Designing a nanobody against a bacterial AraC effector-binding domain

Our target is a bacterial protein containing an AraC effector-binding domain. The site we begin with takes in a stretch near its N-terminus, a strand residue in the middle of the chain, a loop, and the C-terminal tail. Every structure and outcome here is computed, so we are following a model's forecast of binding, with nothing measured in the lab.

The target sequence is: MKIILIALTIESVILNMEGAHLKIEEFKDVTIAYMRRTGDYGFKNKILMENFKEHLRKENLLNSNSIILGIALDNPADTDRDKLRYDVGLIVSGEPNTALDIRKIPDGMYAVFELPHTEQDVAAFWSNIEQLVGDLTVDKAKPMIERYSADKVAKHLCEFCIPLKTD

Our starting nanobody is: QVQLQESGGGLVQAGGSLRLSCAASGSISNIQTMGWYRQAPGKLRELVAAIDRAGITQYADSVKGRFTISRDNAKNTVYLQMNSLKAEDTAVYYCNALQIRRRILHVYWGQGTQVTVSS

Modelled complex:
């Protein structure tokens, strides 16, 4: 008999705007167990993510339905390099059995973009983000989120969840 | 502002059917998408079905083939026909509308209507 863990499923609604379409997801009461580092973004954030995933494996917290987030909490254009915060987190529900810190992701509506997980495609994404959100406005008070699920990682894909301004 | 009024929830036996309705009123001319979400105890609110201005529909995998969303533009009303209901469909169902005005996404929710499927 297999023990089946509760799966968290988030599905997108598609907005069609003048020949383009945008996937929109609601984040509400989304909670993560996470680790944080402070310092310049780049390779050390990758090390944090790998250490985090190893921690999760050792604690038997990973399964095929797990969703891991990478979260840049600060804008490098506006924050000293030694003060930039980056979180890596596992989406959890109920009362997770972990000593990791717990927090909520800001509630709201997020545009979700799926792309190949390469340095070139990620750089191109960030360069075009305002055009990609089309007739909508990014909510700069909330962080942009990298999202990783087992099925998309297996296909060498990642997702970026971009908070949208709502009224 | 947009107001959403839901109706049609209730108690039904497994295998039965219900039809939910959501009437939109107010400043409705720029609504891009209307749809239904649901939330069961201890779970996140999830999309069930949506329909856009062109009538293009989408459905959660868990309801495909059993639920049908439709729209009556003259009444500014969307319907969710729920057939072959299962215990796992038990949830509070929320009508949702997404409206774009001056580059801002306006998000409207109904108050929710309970659907309970007994076995």
């Amino acid at each position: 008999m297999k023990i089946i863990l509760i799966a968290l499923t988030i599905e997108s609604v598609i907005l069609n705007m003048e020949g383009a379409h945008l996937k929109i997801e609601e984040f509400k009461d989304v909670t993560i167990a996470y680790m944080r580092r402070t310092g310049d973004y780049g390779f050390k954030n990758k090390i944090l993510m790998e250490n985090f995933k190893e921690h999760l494996r050792k604690e038997n917290l990973l399964n095929s339905n797990s969703i891991i987030l990478g979260i840049a909490l600060d804008n490098p254009a506006d924050t000293d390099r030694d003060k930039l915060r980056y979180d890596v987190g596992l989406i959890v529900s109920g009362e997770p059995n972990t000593a990791l810190d717990i927090r909520k992701i800001p509630d709201g509506m997020y545009a979700v973009f799926e792309l190949p997980h390469t340095e070139q495609d990620v750089a191109a994404f960030w360069s075009n983000i305002e055009q990609l959100v089309g007739d909508l406005t990014v909510d700069k008070a909330k962080p942009m989120i990298e999202r990783y699920s087992a099925d998309k990682v297996a296909k060498h894909l990642c997702e970026f969840c971009i908070p949208l301004k709502t009224d | 502002q947009v107001q959403l009024q839901e109706s049609g929830g209730g108690l039904v036996q497994a295998g039965g059917s219900l039809r939910l309705s959501c009437a939109a009123s107010g400043s409705i001319s720029n609504i891009q998408t209307m749809g239904w979400y649901r939330q069961a105890p201890g779970k996140l609110r999830e999309l069930v079905a949506a329909i856009d201005r062109a009538g293009i529909t989408q459905y959660a995998d868990s309801v495909k083939g059993r639920f049908t969303i439709s729209r009556d533009n003259a009444k500014n009303t969307v319907y969710l026909q729920m057939n072959s209901l299962k215990a796992e469909d038990t949830a509070v169902y929320y009508c949702n509308a997404l409206q774009i005005r001056r580059r801002i996404l306006h998000v409207y929710w109904g108050q929710g209507t309970q659907v309970t499927v007994s076995s």

Residues are numbered sequentially along each chain, with no antibody numbering scheme. At the outset, the binder's CDR3 lies against target M109, the loop from G134 to T137, and the tail from K165 to D167. Binder T33 and L47 touch target V13, binder D52 hydrogen-bonds to target N16, and framework R45 forms a salt bridge with target E26. Each step mutates the running best and is compared with it.

1. We begin with I100V and V107I in CDR3, and by the model the nanobody is less likely to bind. Position 100 loses a carbon but still touches target M17 and L136, while 107 gains one and still touches target M109 and T166. In the framework, binder L44 picks up target I6 and binder L47 loses target V13. Such similar contacts don't explain the drop. We keep the starting design.

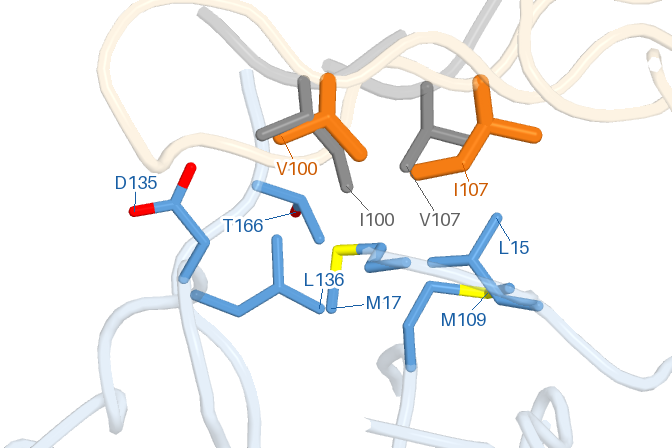
I100V and V107I near target M17, M109, L136 and T166, with old side chains in gray, new ones in orange and target residues in blue. Each close-up shows one of several predicted models, with close polar atoms joined by dashes; only those that persist from model to model count as bonds in the text.

2. With I100Y and R103N, both in CDR3, the model finds binding far less likely. Binder I100 rests against target M17 and L136, and binder R103 hydrogen-bonds to the target backbone at G134, L136 and T137. The variant has no reliable placement, so we have no new contacts to read. Tyrosine may be too bulky for isoleucine's spot, but we can't separate the two mutations. The starting design stays.

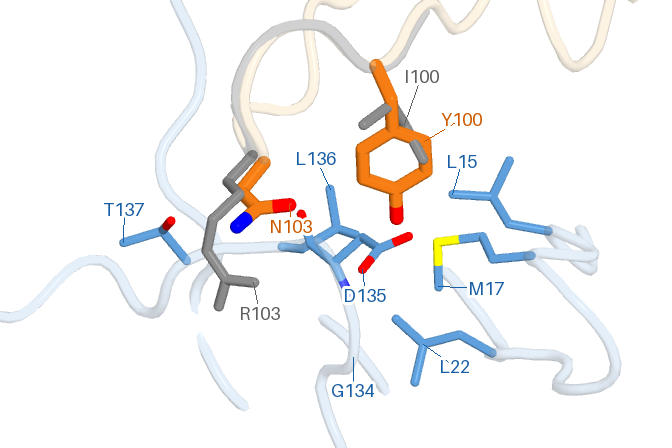
I100Y and R103N overlaid on the earlier pose, near target M17 and the loop from G134 to T137.

3. Next come T33F in CDR1 and R103N, and the design is more likely to bind, by the model. The nanobody shifts. Where threonine touched target V13, phenylalanine lies against target L22 and I24, a good hydrophobic match for its ring. Binder N103 gives up arginine's bonds to the target backbone at G134 and L136, makes one at D135, and keeps those with T137.

Binder Y37 now touches target E26 and hydrogen-bonds to its backbone, and binder L44 reaches target D29. Meanwhile binder L47, D52 and Q58 lose links to target V13, N16 and S12, respectively. The ring plausibly anchors this new position, though either mutation may contribute. We carry both forward.

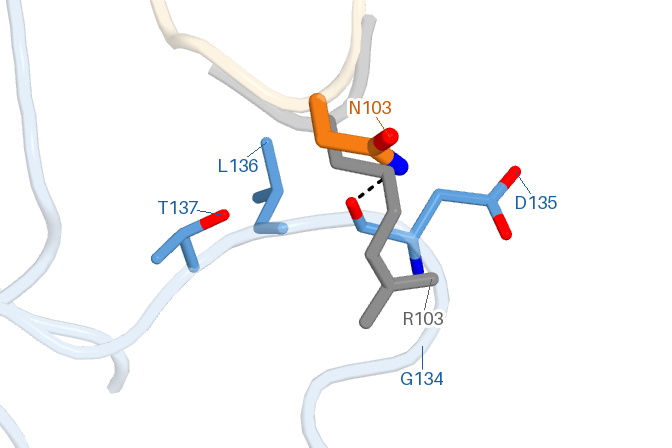
R103N beside target G134, D135, L136 and T137.

4. In CDR2 we make I56F and T57A, and the model rates this variant more likely to bind. In the shifted pose, binder I56 touches target H21, and phenylalanine keeps that contact. A flat ring may cover the histidine better than a branched chain does. Position 57 has no lasting target contact as either residue, so any effect there is probably indirect. The pair joins the running best, in which binder D52 also hydrogen-bonds to target H21.

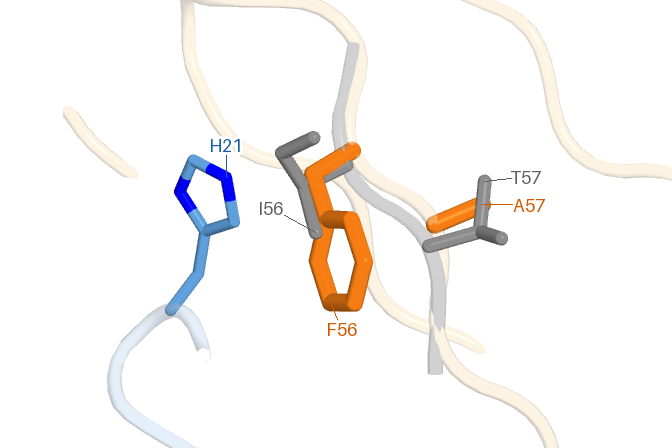
I56F and T57A, with target H21.

5. D52W in CDR2 and N103Y in CDR3 leave the design far less likely to bind in the model. Two small polar residues become large aromatics: the aspartate that bonds to target H21, and the asparagine that sits against target D135 and T137. The model can't place the variant with confidence. Crowding at either spot is a reasonable guess, and we drop both mutations.

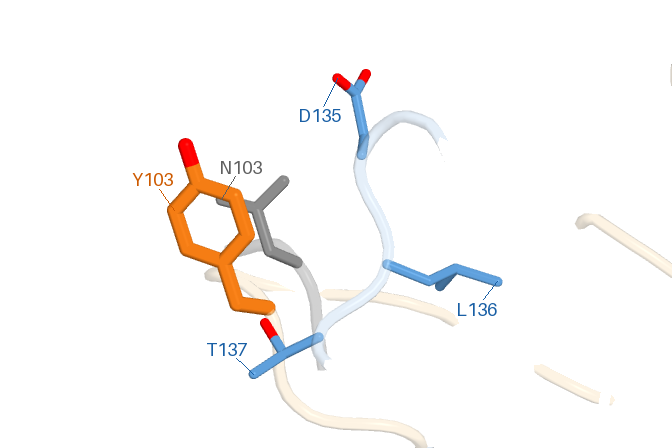
N103Y overlaid on the earlier pose, beside target D135, L136 and T137.

6. For F33M in CDR1 with L98F in CDR3, the prediction is that binding is far less likely. The pose shifts, and methionine meets target V13 and L15 in place of L22 and I24. Binder F98 keeps leucine's partners, target I24 and M109, and adds V13 and L15. Binder L47 returns to target V13, and binder Q58 engages target I14.

But binder Y37 loses target E26, and binder D52 loses its bond to target H21. The nanobody seems to slide back toward its starting arrangement, and the new hydrophobic contacts apparently don't make up for that. The running best is unchanged.

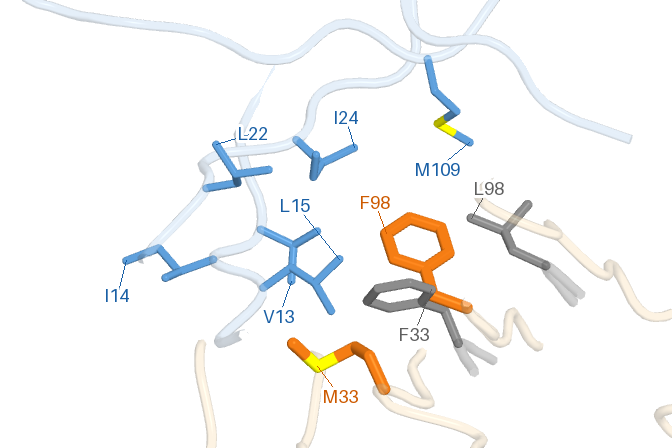
F33M and L98F among target V13, L15, L22, I24 and M109.

7. Now we pair F33I with I100K, and the model judges the result far less likely to bind. As the pose moves, position 33 lets go of target L22 and I24, position 100 lets go of target L136, and neither finds a stable partner. Binder N103 also loses its bond to target D135, and binder L105 loses target I24. Isoleucine may lack the ring's reach, and a charged lysine is a poor chemical match for a leucine. Neither is kept.

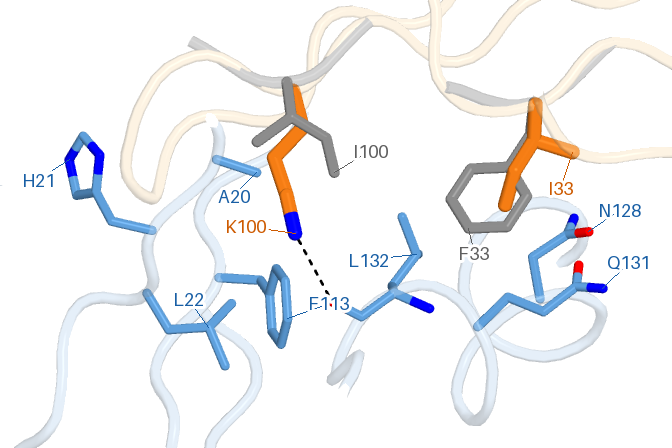
F33I and I100K, with the old binder overlaid on the new pose, near target A20, H21, L22, F113 and L132.

8. L98F and N103L, both in CDR3, make binding far less likely, by the model. No dependable pose emerges. Binder L98 normally fits against target I24 and M109, where a ring may be too large. At 103, leucine is about asparagine's size, but its side chain can't hydrogen-bond to the target loop around D135. Either could matter, and we stay with the running best.

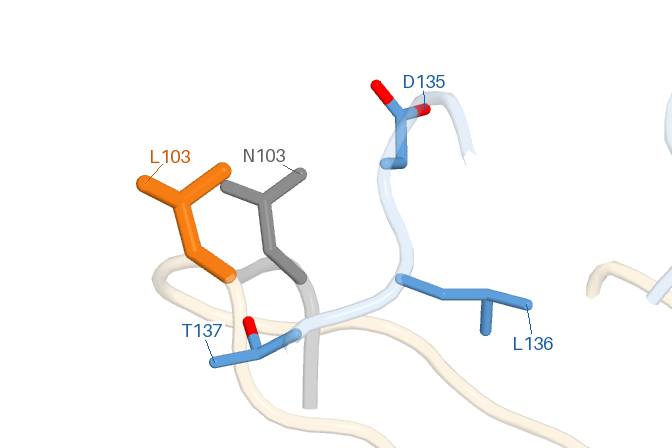
N103L beside target D135, L136 and T137.

9. Back in CDR2, D52G and F56L give a design that the model considers far less likely to bind. Glycine has no side chain to continue aspartate's hydrogen bond to target H21, and leucine only grazes the histidine that phenylalanine lay against. Binder Y37 gains a bond to the backbone of target I24, which is evidently not enough. Both mutations loosen the hold on one residue, suggesting that target H21 is an important anchor. We discard them.

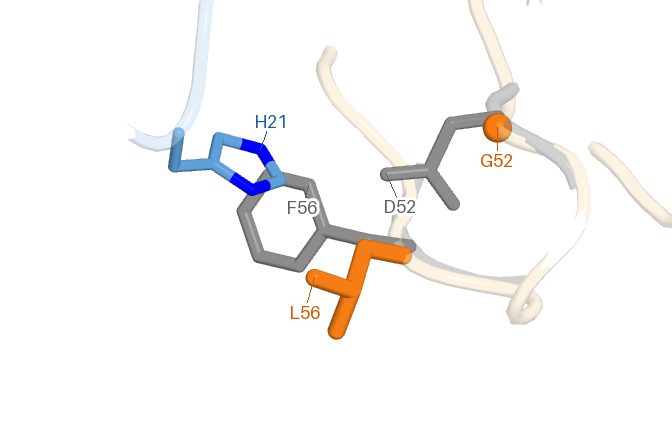
D52G and F56L around target H21.

10. Combining F33I with N103R, the model again sees binding as far less likely. Arginine recovers its original bonds to the target backbone at G134 and L136. The pose shifts, and isoleucine touches target V13 and L15 in place of L22 and I24. Binder Q32, R45 and L47 gain contacts with target L15, K28 and E11, respectively.

As in step 6, binder Y37 loses target E26 and binder D52 loses target H21. Both variants lack F33, which supports the idea that its ring holds the pose, although it never changes alone. The running best stands.

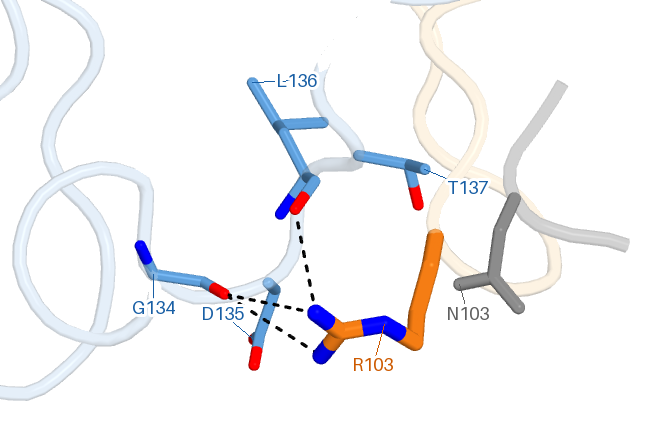
N103R beside target G134, D135, L136 and T137.

11. With F56Y in CDR2 and L98Y in CDR3, the nanobody is far less likely to bind, according to the model. Its position is too uncertain to give contacts. Position 56, against target H21, gains only a hydroxyl. Position 98 brings both bulk and a polar group to hydrophobic target I24 and M109. That seems the harsher change, and it fits the results with L98F, but it remains an inference. We keep neither.

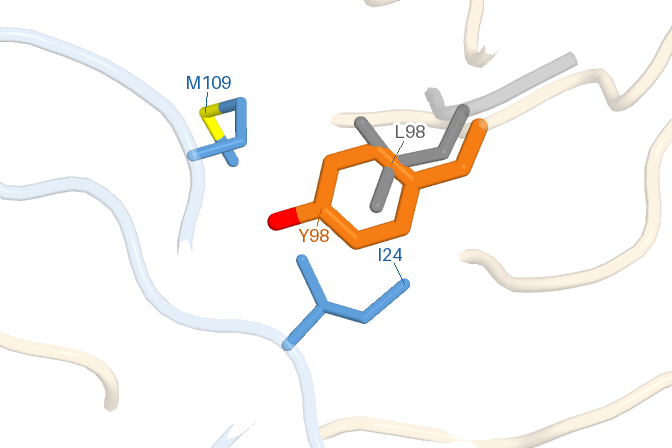
L98Y beside target I24 and M109.

12. Then come F33Y in CDR1 and D52A in CDR2, for which binding is predicted to be far less likely. The nanobody adopts a different pose. Tyrosine keeps target L22, trades I24 for I14, and hydrogen-bonds to the backbone of target A20. Alanine loses aspartate's bond to target H21 and makes no lasting contact. The hydroxyl may draw the ring away, or the missing aspartate may release CDR2. We return to the running best.

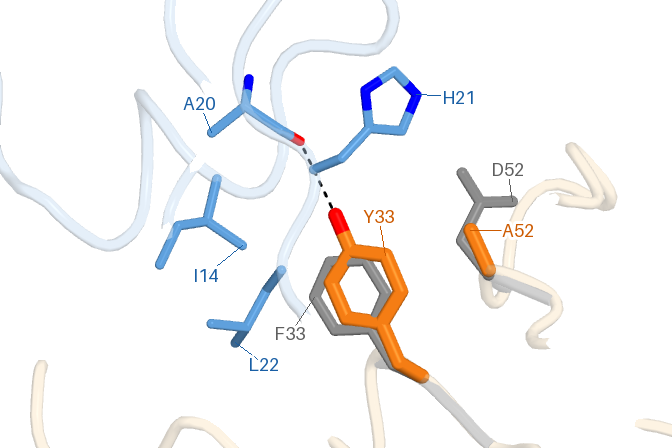
F33Y and D52A, with the old binder overlaid on the new pose, near target I14, A20, H21 and L22.

13. I100T and N103Y in CDR3 are far less likely to give binding, by the model. It settles on no trustworthy pose. Threonine offers target L136 less hydrophobic surface than isoleucine does, and tyrosine may crowd the target loop at D135 and T137, as we suspected in step 5. Both mutations are set aside.

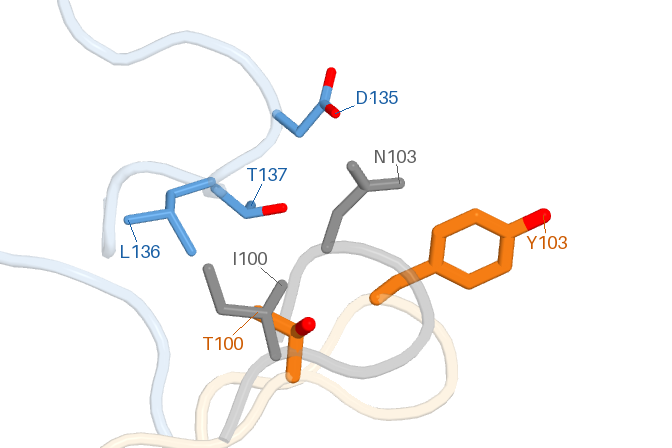
I100T and N103Y overlaid on the earlier pose, near target D135, L136 and T137.

14. We put A54D and F56E into CDR2, and the model calls binding far less likely. Binder A54 only brushes target H21, while binder F56 rests against it, and the variant can't be placed reliably. Acids might seem good partners for a histidine, but histidine is mostly uncharged at neutral pH. We also lose the ring and cluster negative charges near binder D52, either of which could hurt. Neither goes forward.

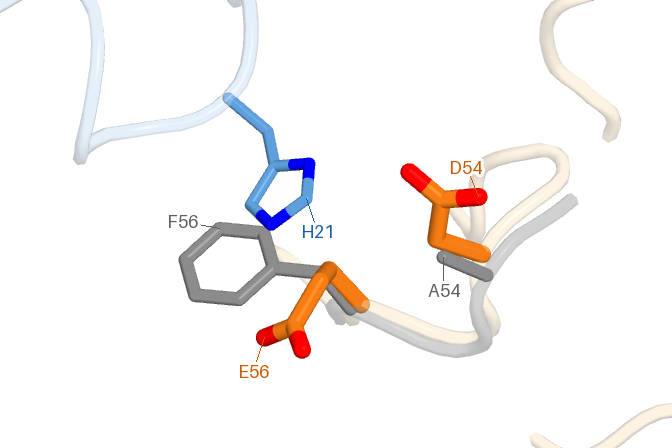
A54D and F56E overlaid on the earlier pose, near target H21.

15. D52W in CDR2 with I100V in CDR3 yields a variant far less likely to bind, in the model's estimate. Again there is no credible pose. Tryptophan removes the carboxylate that bonds to target H21, and valine shortens the side chain touching target L136. Compared with I100V's showing in step 1, this larger drop points toward the tryptophan, though the background differs. The running best holds.

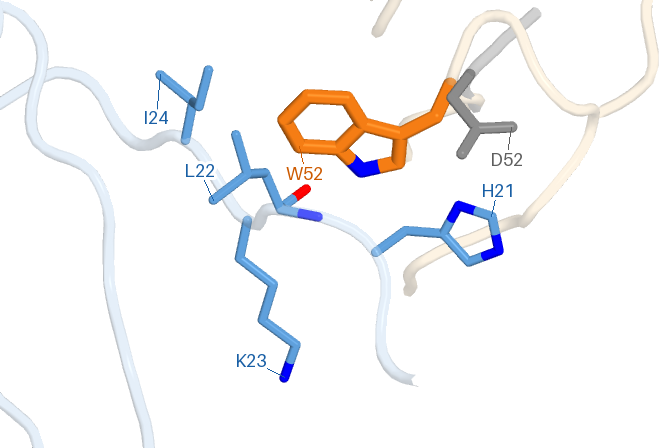
D52W overlaid on the earlier pose, near target H21, L22, K23 and I24.

Our best design overall comes from step 4 and carries T33F, I56F, T57A and R103N. By the model it is far more likely to bind than the starting nanobody, and its interface is predicted with confidence.

Its sequence is: QVQLQESGGGLVQAGGSLRLSCAASGSISNIQFMGWYRQAPGKLRELVAAIDRAGFAQYADSVKGRFTISRDNAKNTVYLQMNSLKAEDTAVYYCNALQIRRNILHVYWGQGTQVTVSS

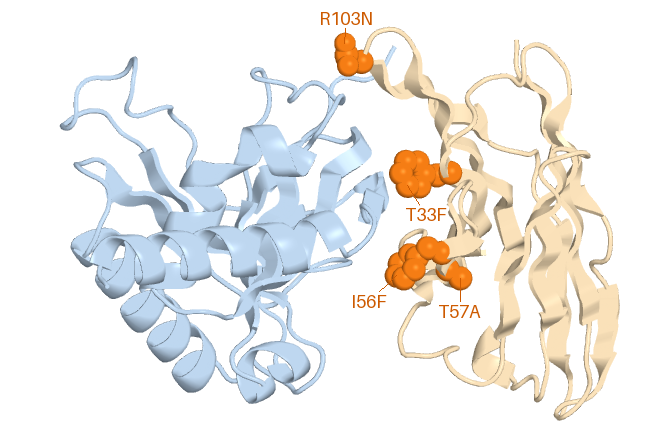
The final complex, with the target in pale blue, the binder in pale orange and side chains that differ from the start as orange spheres.

So what does this target want? Remembering that mutations always come in pairs here, the predictions favor phenylalanine at binder position 33, against target L22 and I24. They favor holding target H21 in two ways, with a hydrogen bond from binder D52 and the ring of binder F56. In CDR3 they favor medium-sized aliphatic side chains, L98 against target I24 and M109 and I100 against target L136, and a small polar N103 at target D135 and T137.

Several unmutated binder residues also carry the modelled interface. I104, L105 and H106 run along the target's tail, with L105 pairing backbone to backbone with target K165 and D167. Framework Y37, R45 and W109 surround target E26.

The predictions argue against replacing the phenylalanine at 33, putting aromatics at 52, 98 or 103, shrinking 100 or making it polar, and adding acids at 54 and 56. Above all, they disfavor giving up the hold on target H21, I24 and E26, even when new contacts appear elsewhere.